# Shaping a nanobody against an Actinomycetota DNA-binding protein

Target, a DNA-binding protein from Actinomycetota, or possibly one domain of it: MQTEIVRSWLTYKEAEQLVGLSRTTLWKLIGSGELEHRRVGRAVRINRESLEAYMRGEPAGSGGNSNDIEG

Starting binder, a nanobody (VHH): QVQLQESGGGLVQPGGSLRLSCSASGSISSIFAMGWYRQALGKQRELVANIDDGGTIIYIDSVKGRFTISRDNAKNMVYLQMNSLKPEDTAVYFCNALVEDEDDGYDLEAYWGQGTQVTVSS

Here is the predicted structure of the unmutated complex.
């Protein structure tokens, strides 16, 4: 089996282990819309690709040639 | 497991106020966060406000300054004070709780109430 898993849906536990952010931090990022997530029944899943993009510092709002990014 | 019960919905005039309450009961190990979502006719359910067990609060922009969320951790209650209500706030409001998985202890499970209708109209 090839090892390419393009888009994983992570639990909070898996996301914390993957990137080293706290549960509270992940929760805030989901609530602000900076991380993509889904619910399946009671289960909460966090989009791995969205999380990795956030960790690279390349949010959707970064234009690349301006200093108008808000903190 | 966990049951959520909302109260406080109703019909109110524009500019009016309502206070929603939600209690959590049942087999509760620990509640990480509680909050409110809403669903207007023909739309997807959206977050309104969340509060975690440490008091960190999130609001969506459209309700900031008008809605206030608060929580009583000892009673497993969450409240939403809704002031300066507008017709666009009309929706079914759902209580939500993120509860620690009793078996895993590291994962969170989402529980939902049945919803309470808020209607803002003259």

The target site combines helical residues Tyr12, Lys13, Arg23, Thr24, Trp27, Lys28 and Gly31, strand residues Arg39, Ala43, Val44 and Arg45, and loop residues Thr11 and Arg42. Numbering is sequential along each chain and follows no antibody scheme.

All structures and outcomes here are computed, not measured. Each trial makes replacements in the incumbent, the best binder so far, and is judged against it.

## Trial 1: Isoleucine in place of Asp52, proline in place of Glu100

Q: Hypothetically, would these replacements make this binder worse at binding the target or better?

A: Neither, by prediction. Binding loops CDR2 and CDR3 each lose a negative charge, but neither the start nor the variant can be placed reliably on the target. The start remains the incumbent.

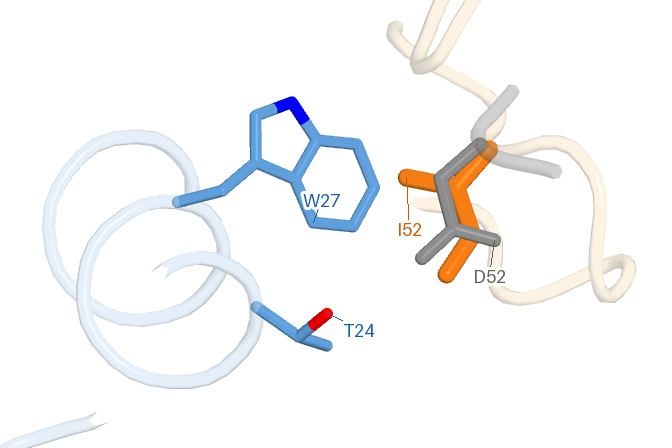
Isoleucine (orange) in place of Asp52 (gray), with target Thr24 and Trp27 (blue). Dashes in these pictures mark polar contacts in a single prediction; some don't hold up in repeat predictions, and the text doesn't count them.

## Trial 2: Serine in place of Phe32, glycine in place of Leu98

Q: Is this variant predicted to bind more strongly?

A: No, predicted binding is weaker, and the pair is dropped. CDR1 and CDR3 each give up a hydrophobic side chain, but there is no dependable pose to explain the loss.

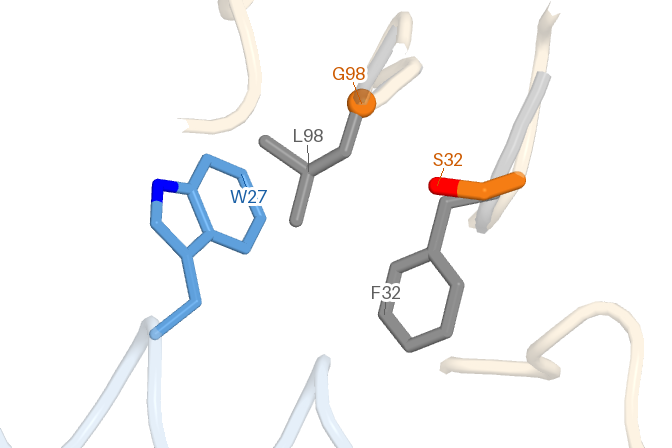
Serine in place of Phe32 and glycine in place of Leu98, with target Trp27 and the old binder overlaid on the new pose.

## Trial 3: Tryptophan in place of Leu108

Q: Up, down or flat: where does predicted binding go?

A: Down, so leucine stays. The bulky ring may suit this CDR3 position poorly, though the binder's placement is too uncertain to tell.

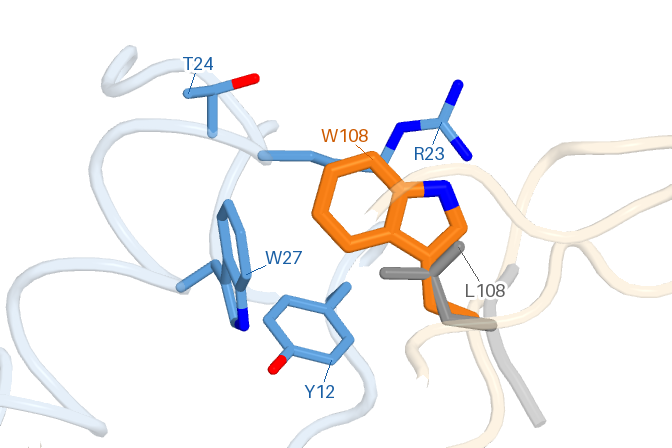
Tryptophan in place of Leu108, with target Tyr12, Arg23, Thr24 and Trp27.

## Trial 4: Leucine in place of Tyr106

Q: True or false: this replacement is expected to favor binding?

A: False; predicted binding is about the same. The new CDR3 leucine finds no consistent partner on the target and is not kept.

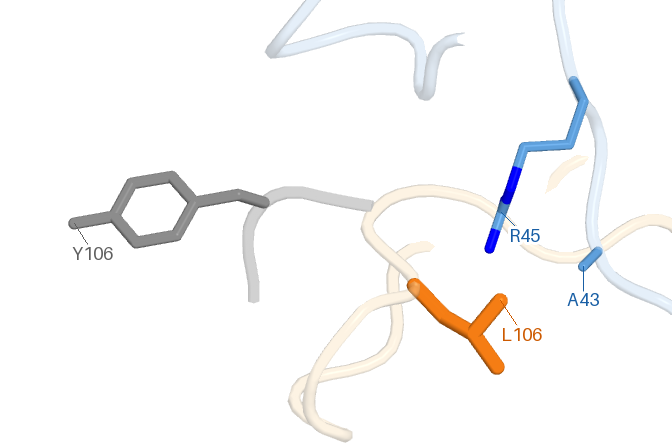
Leucine in place of Tyr106, with target Ala43 and Arg45 and the old binder overlaid on the new pose.

## Trial 5: Glycine in place of Leu108

Q: Would glycine here leave the nanobody worse at binding its target, or better?

A: Worse, as modelled, so the start stands. Glycine removes a hydrophobic side chain and loosens the backbone, but no trustworthy contacts show whether either matters.

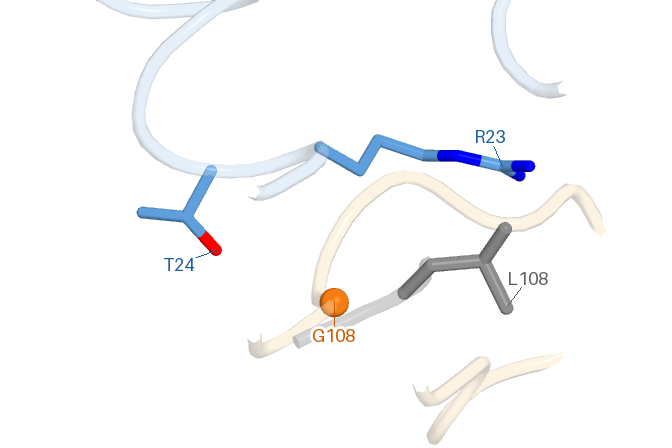
Glycine in place of Leu108, with target Arg23 and Thr24 and the old binder overlaid on the new pose.

## Trial 6: Serine in place of Asn50

Q: Is the serine variant predicted to bind more strongly?

A: Yes, and it becomes the incumbent. The binder now takes a well-defined position, with Ser50 of CDR2 resting against target Trp27. The smaller side chain plausibly leaves room for that broad ring.

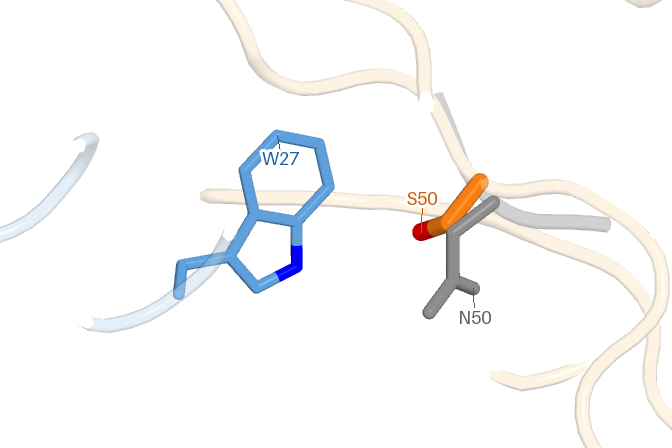
Serine in place of Asn50, with target Trp27.

## Trial 7: Phenylalanine in place of Ser50, lysine in place of Glu109

Q: Does predicted binding go up, go down or stay flat?

A: Sharply down, and both are discarded. In the incumbent, Ser50 meets target Trp27 and Glu109 meets target Arg42; the variant has no reliable pose. Phenylalanine may crowd the tryptophan, lysine may repel the arginine, or both.

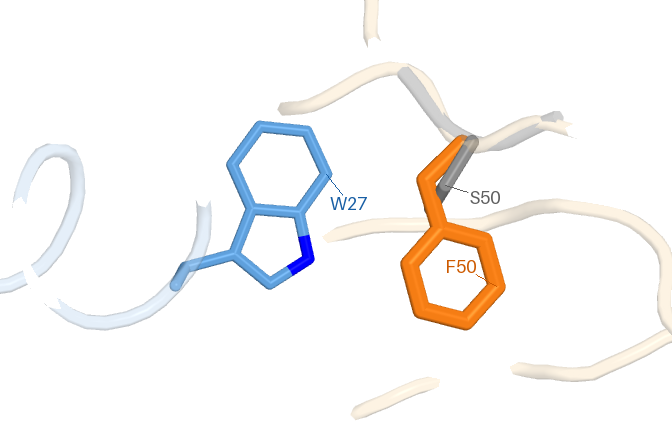
Phenylalanine in place of Ser50, with target Trp27 and the variant overlaid on the earlier pose.

## Trial 8: Valine in place of Tyr106, aspartate in place of Ala110

Q: True or false: this pair is predicted to favor binding?

A: True, and both carry forward. Asp110 keeps alanine's backbone hydrogen bond to target Arg42, adds packing against target Arg39 and Val44, and forms a salt bridge with that Arg39. Tyr106 lies against target Lys13, whereas Val106 only grazes target Arg45, and binder Asp107 leaves target Thr11. The new charge pair is a plausible cause, but neither replacement is tested alone.

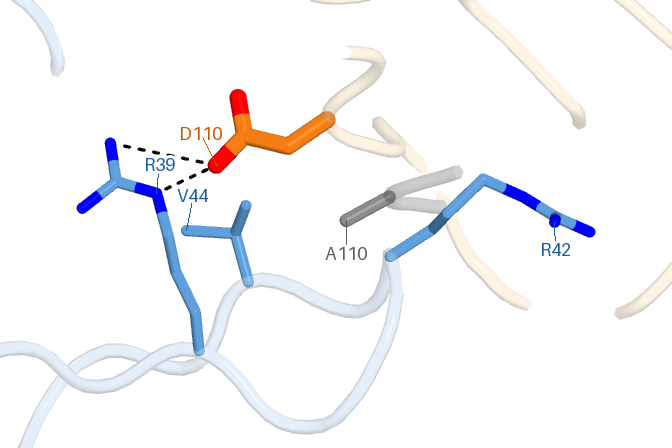
Aspartate in place of Ala110, with target Arg39, Arg42 and Val44.

## Trial 9: Tryptophan in place of Phe32

Q: Hypothetically, would a larger ring make this a worse binder of the target or a better one?

A: Worse, by prediction, so phenylalanine stays. Tryptophan retains the packing against target Arg23 and Trp27 and also reaches target Thr24. CDR3 contacts rearrange: Val106 gains target Lys13, while Asp107 trades target Tyr12 and Lys13, including a hydrogen bond, for target Thr11 and a salt bridge to target Arg45. This rearrangement may cost more than the larger ring offers.

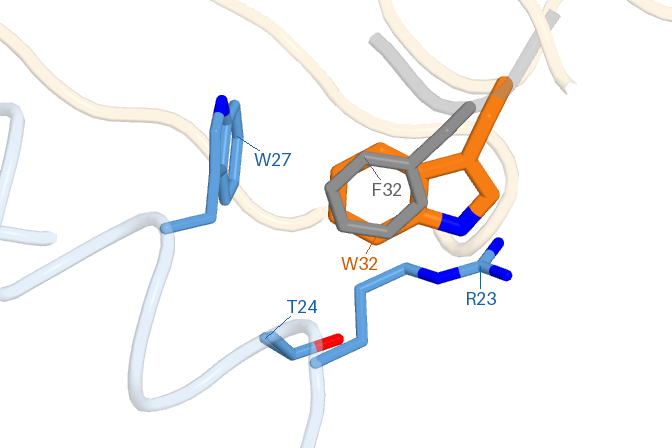
Tryptophan in place of Phe32, with target Arg23, Thr24 and Trp27.

## Trial 10: Threonine in place of Leu98

Q: Is this variant expected to bind more strongly?

A: No, predicted binding is far weaker. Leucine sits against target Tyr12, while the shorter, more polar threonine merely brushes target Trp27. The binder shifts, and despite new packing elsewhere, its Asp52 and Thr56 lose target Thr24. Leu98, which stays, seems to steady the pose through hydrophobic contact.

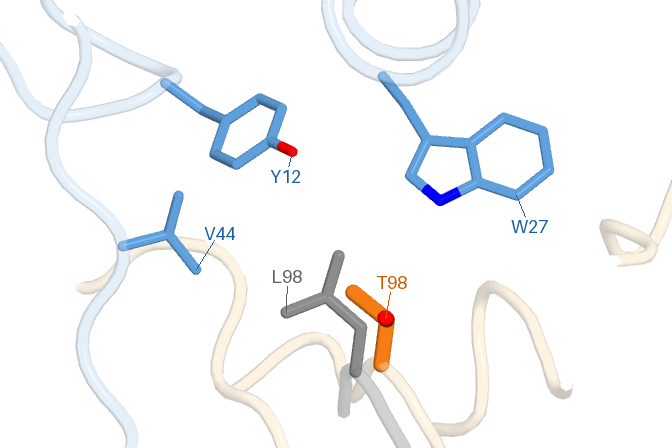
Threonine in place of Leu98, with target Tyr12, Trp27 and Val44.

## Trial 11: Glycine in place of Leu108

Q: Up, down or flat: how does predicted binding respond in the present incumbent?

A: Far down, and glycine is rejected again. Leucine nestles against target Tyr12 and Arg23, and without it the binder's placement becomes uncertain. This suggests that the side chain acts as an anchor.

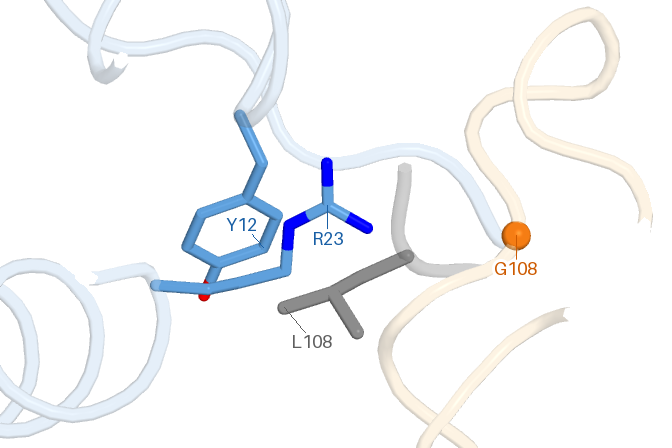
Glycine in place of Leu108, with target Tyr12 and Arg23.

## Trial 12: Serine in place of Gly55, lysine in place of Thr56

Q: True or false: these replacements would favor modelled binding?

A: False; they strongly disfavor it, and neither is kept. Gly55 has no lasting target contact, but Thr56 lies against target Thr24, Trp27 and Lys28. The variant cannot be placed reliably. Lysine may be repelled by target Lys28, or CDR2 may need glycine's flexibility.

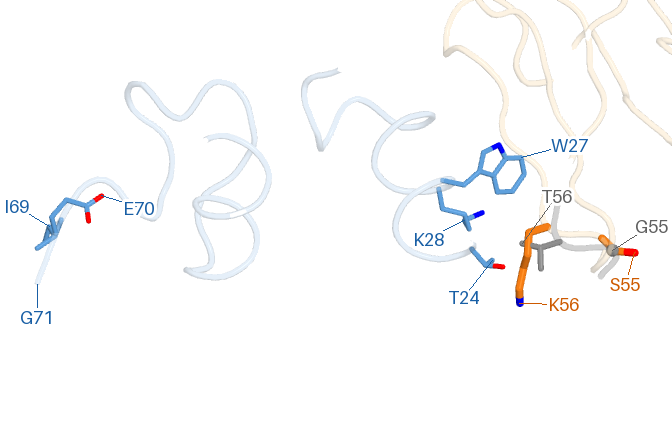
Serine in place of Gly55 and lysine in place of Thr56, with target residues including Thr24, Trp27 and Lys28.

## Trial 13: Aspartate in place of Glu100, methionine in place of Leu108

Q: With this pair, is the nanobody expected to be worse at binding the target or better?

A: Better, and both join the incumbent. Asp100 preserves the salt bridge to target Arg23. Met108 keeps leucine's packing against target Tyr12 and Arg23 and adds a backbone hydrogen bond with target Val44. Nearby, the backbone of binder Val106 bonds to target Arg45, and binder Asp107 regains target Thr11 while losing its packing against target Lys13 and moving away from the like-charged target Glu16. Together, the replacements may seat CDR3 better along the target strand.

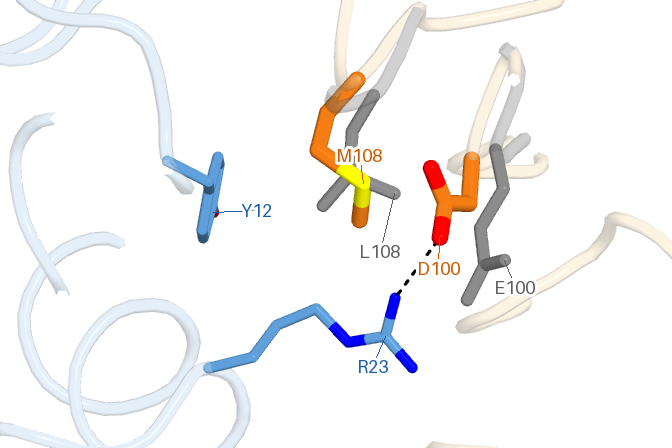
Methionine in place of Leu108 and aspartate in place of Glu100, with target Tyr12 and Arg23.

## Trial 14: Alanine in place of Asp52, aspartate in place of Gly105

Q: Is this variant predicted to bind more strongly?

A: Yes, and both carry forward. Ala52 gives up a hydrogen bond to target Thr24 but stays against target Trp27. Where Gly105 only skims target Thr11 and Arg45, Asp105 bonds to that arginine through its backbone. Binder Asp104 gains a salt bridge to target Lys13, and binder Phe32 reaches target Thr24. Less charge beside the tryptophan and more beside the basic residues could both help; their shares are unknown.

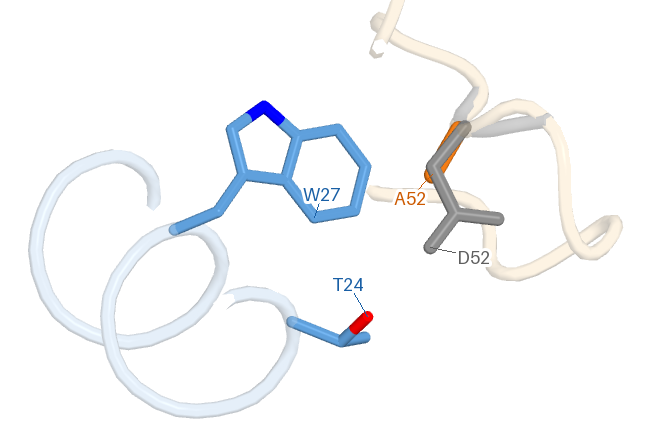
Alanine in place of Asp52, with target Thr24 and Trp27.

## Trial 15: Aspartate in place of Glu109, phenylalanine in place of Tyr111

Q: Up, down or flat: what happens to computed binding?

A: Steeply down, so the incumbent holds. Both positions still lie against target Arg42, and the salt bridge from position 109 survives. The contacts do not explain this loss.

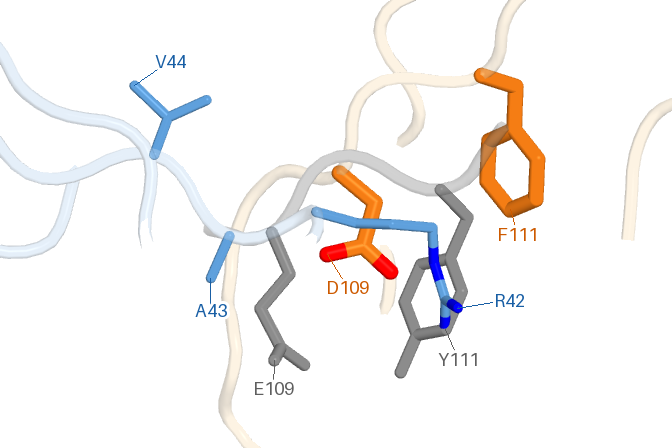
Aspartate in place of Glu109 and phenylalanine in place of Tyr111, with target Arg42, Ala43 and Val44.

## Trial 16: Leucine in place of Met108

Q: True or false: returning to leucine is expected to favor binding?

A: False; predicted binding is much weaker, and methionine stays. Leucine still meets target Tyr12 and Arg23, but the backbone bond to target Val44 disappears. Binder Asp104 also loses target Lys13, and binder Asp105 its bond to target Arg45. This single reversal isolates methionine's value, which may come from its flexible, unbranched shape.

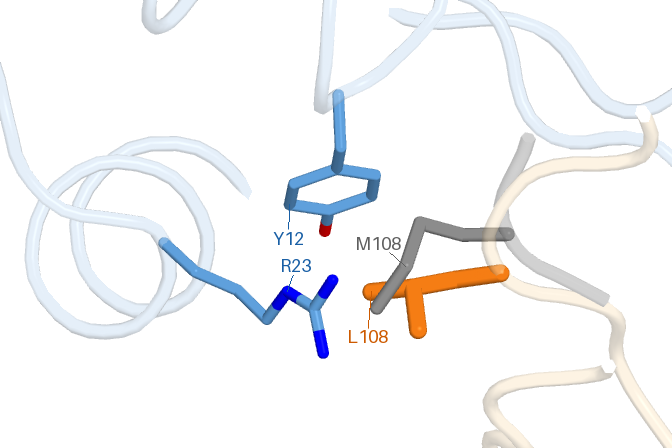
Leucine in place of Met108, with target Tyr12 and Arg23.

## Trial 17: Tyrosine in place of Asp107, glutamate in place of Asp110

Q: Hypothetically, would this variant be worse than the incumbent at binding the target, or better?

A: Far worse, by prediction, and both replacements are dropped. Asp107 touches target Thr11 and Tyr12, bonds to the backbone of target Tyr12 and Lys13, and pairs with target Arg23. Tyrosine manages only a glancing contact with target Arg45, and binder Asp104 and Asp105 again lose their bonds. Glu110 keeps aspartate's interactions and adds target Val44, so position 107 is the likelier cause, though it is not isolated.

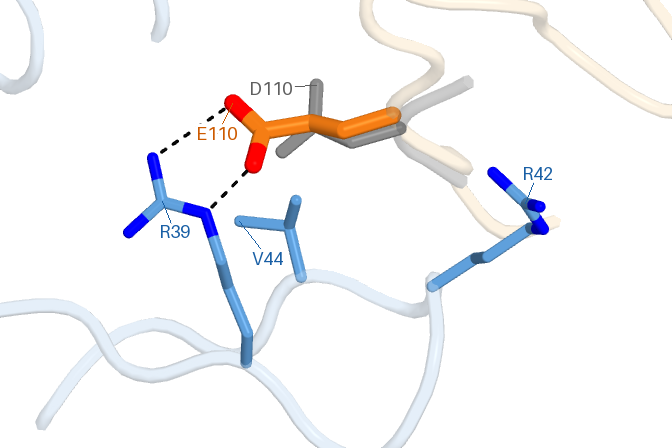
Glutamate in place of Asp110, with target Arg39, Arg42 and Val44.

## Trial 18: Phenylalanine in place of Met108

Q: Is the phenylalanine variant predicted to bind more strongly?

A: No, much more weakly, so methionine remains. The ring contacts target Tyr12 and Arg23 but, like leucine, forfeits the backbone bond to target Val44 and the links from binder Asp104 and Asp105 to target Lys13 and Arg45. Hydrophobic contact alone appears insufficient here.

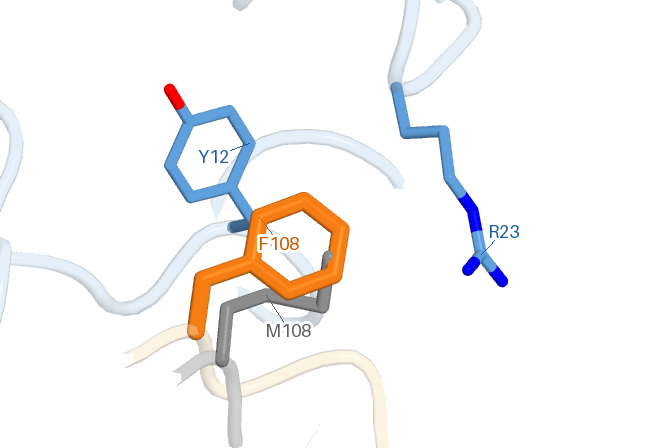
Phenylalanine in place of Met108, with target Tyr12 and Arg23.

## Trial 19: Serine in place of Asp101

Q: Does predicted binding go up, go down or stay flat?

A: Up, and serine is kept. Neither residue holds a consistent target contact from this CDR3 position, and binder Asp107 loses its salt bridge to target Arg23. The contacts leave the gain unexplained.

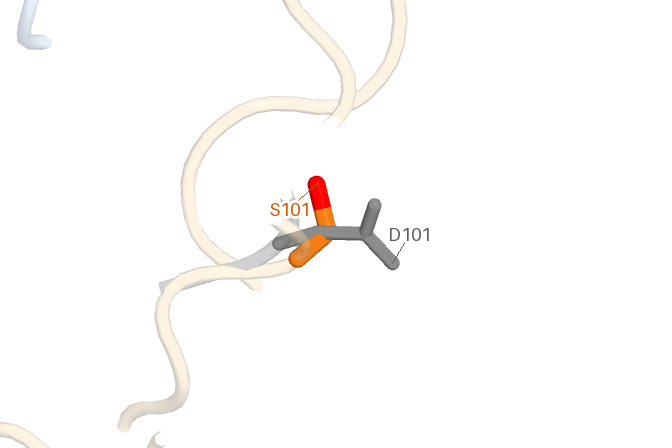
Serine in place of Asp101, with no target residue near enough to draw.

## The resulting design

The variant from trial 19 is the overall best, with a confidently modelled interface and far better predicted binding than the start. It carries the replacements Ser50, Ala52, Asp100, Ser101, Asp105, Val106, Met108 and Asp110.

Final binder: QVQLQESGGGLVQPGGSLRLSCSASGSISSIFAMGWYRQALGKQRELVASIADGGTIIYIDSVKGRFTISRDNAKNMVYLQMNSLKPEDTAVYFCNALVDSEDDDVDMEDYWGQGTQVTVSS

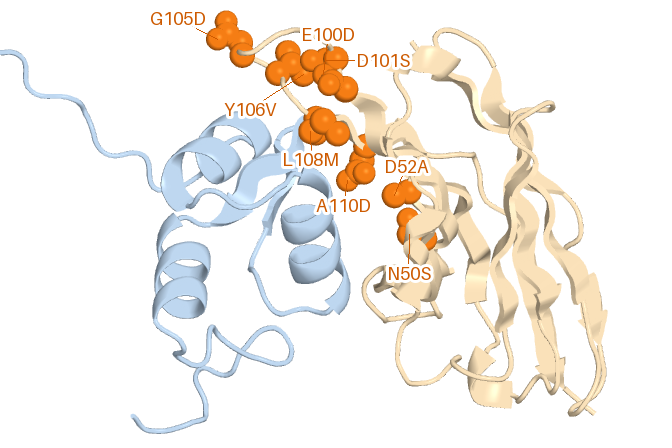
The whole final complex, with the target pale blue, the binder pale orange and side chains that differ from the start as orange spheres.

## What this target wants from a binder

Around target Trp27, the predictions favor small, uncharged side chains at binder positions 50 and 52, with the clearest evidence for Ser50. Binder Phe32, Ala33, Thr56 and Ile58 complete this patch, and framework Leu47 meets target Gly31.

Along the basic surface, they favor a CDR3 with well-placed acids. Binder Asp100, Asp104, Glu109 and Asp110 pair with target Arg23, Lys13, Arg42 and Arg39, respectively, while binder Asp107 bonds to the backbone of target Tyr12. Binder Tyr111 and Trp112 add aromatic packing against target Arg42 and Arg39. Negative charge is not favored everywhere: at binder position 101, which has no steady partner, serine does better.

They also favor backbone hydrogen bonds from binder positions 105, 106, 108 and 110 to target Arg45, Val44 and Arg42. Of the residues tried at binder position 108, flexible, hydrophobic methionine supports this arrangement best.

The predictions disfavor glycine, leucine or aromatic rings at binder position 108, tryptophan at 32 and threonine in place of Leu98. Paired trials add less certain warnings against bulk at 50, lysine at 56 or 109, tyrosine at 107, and even conservative replacements made together at 109 and 111.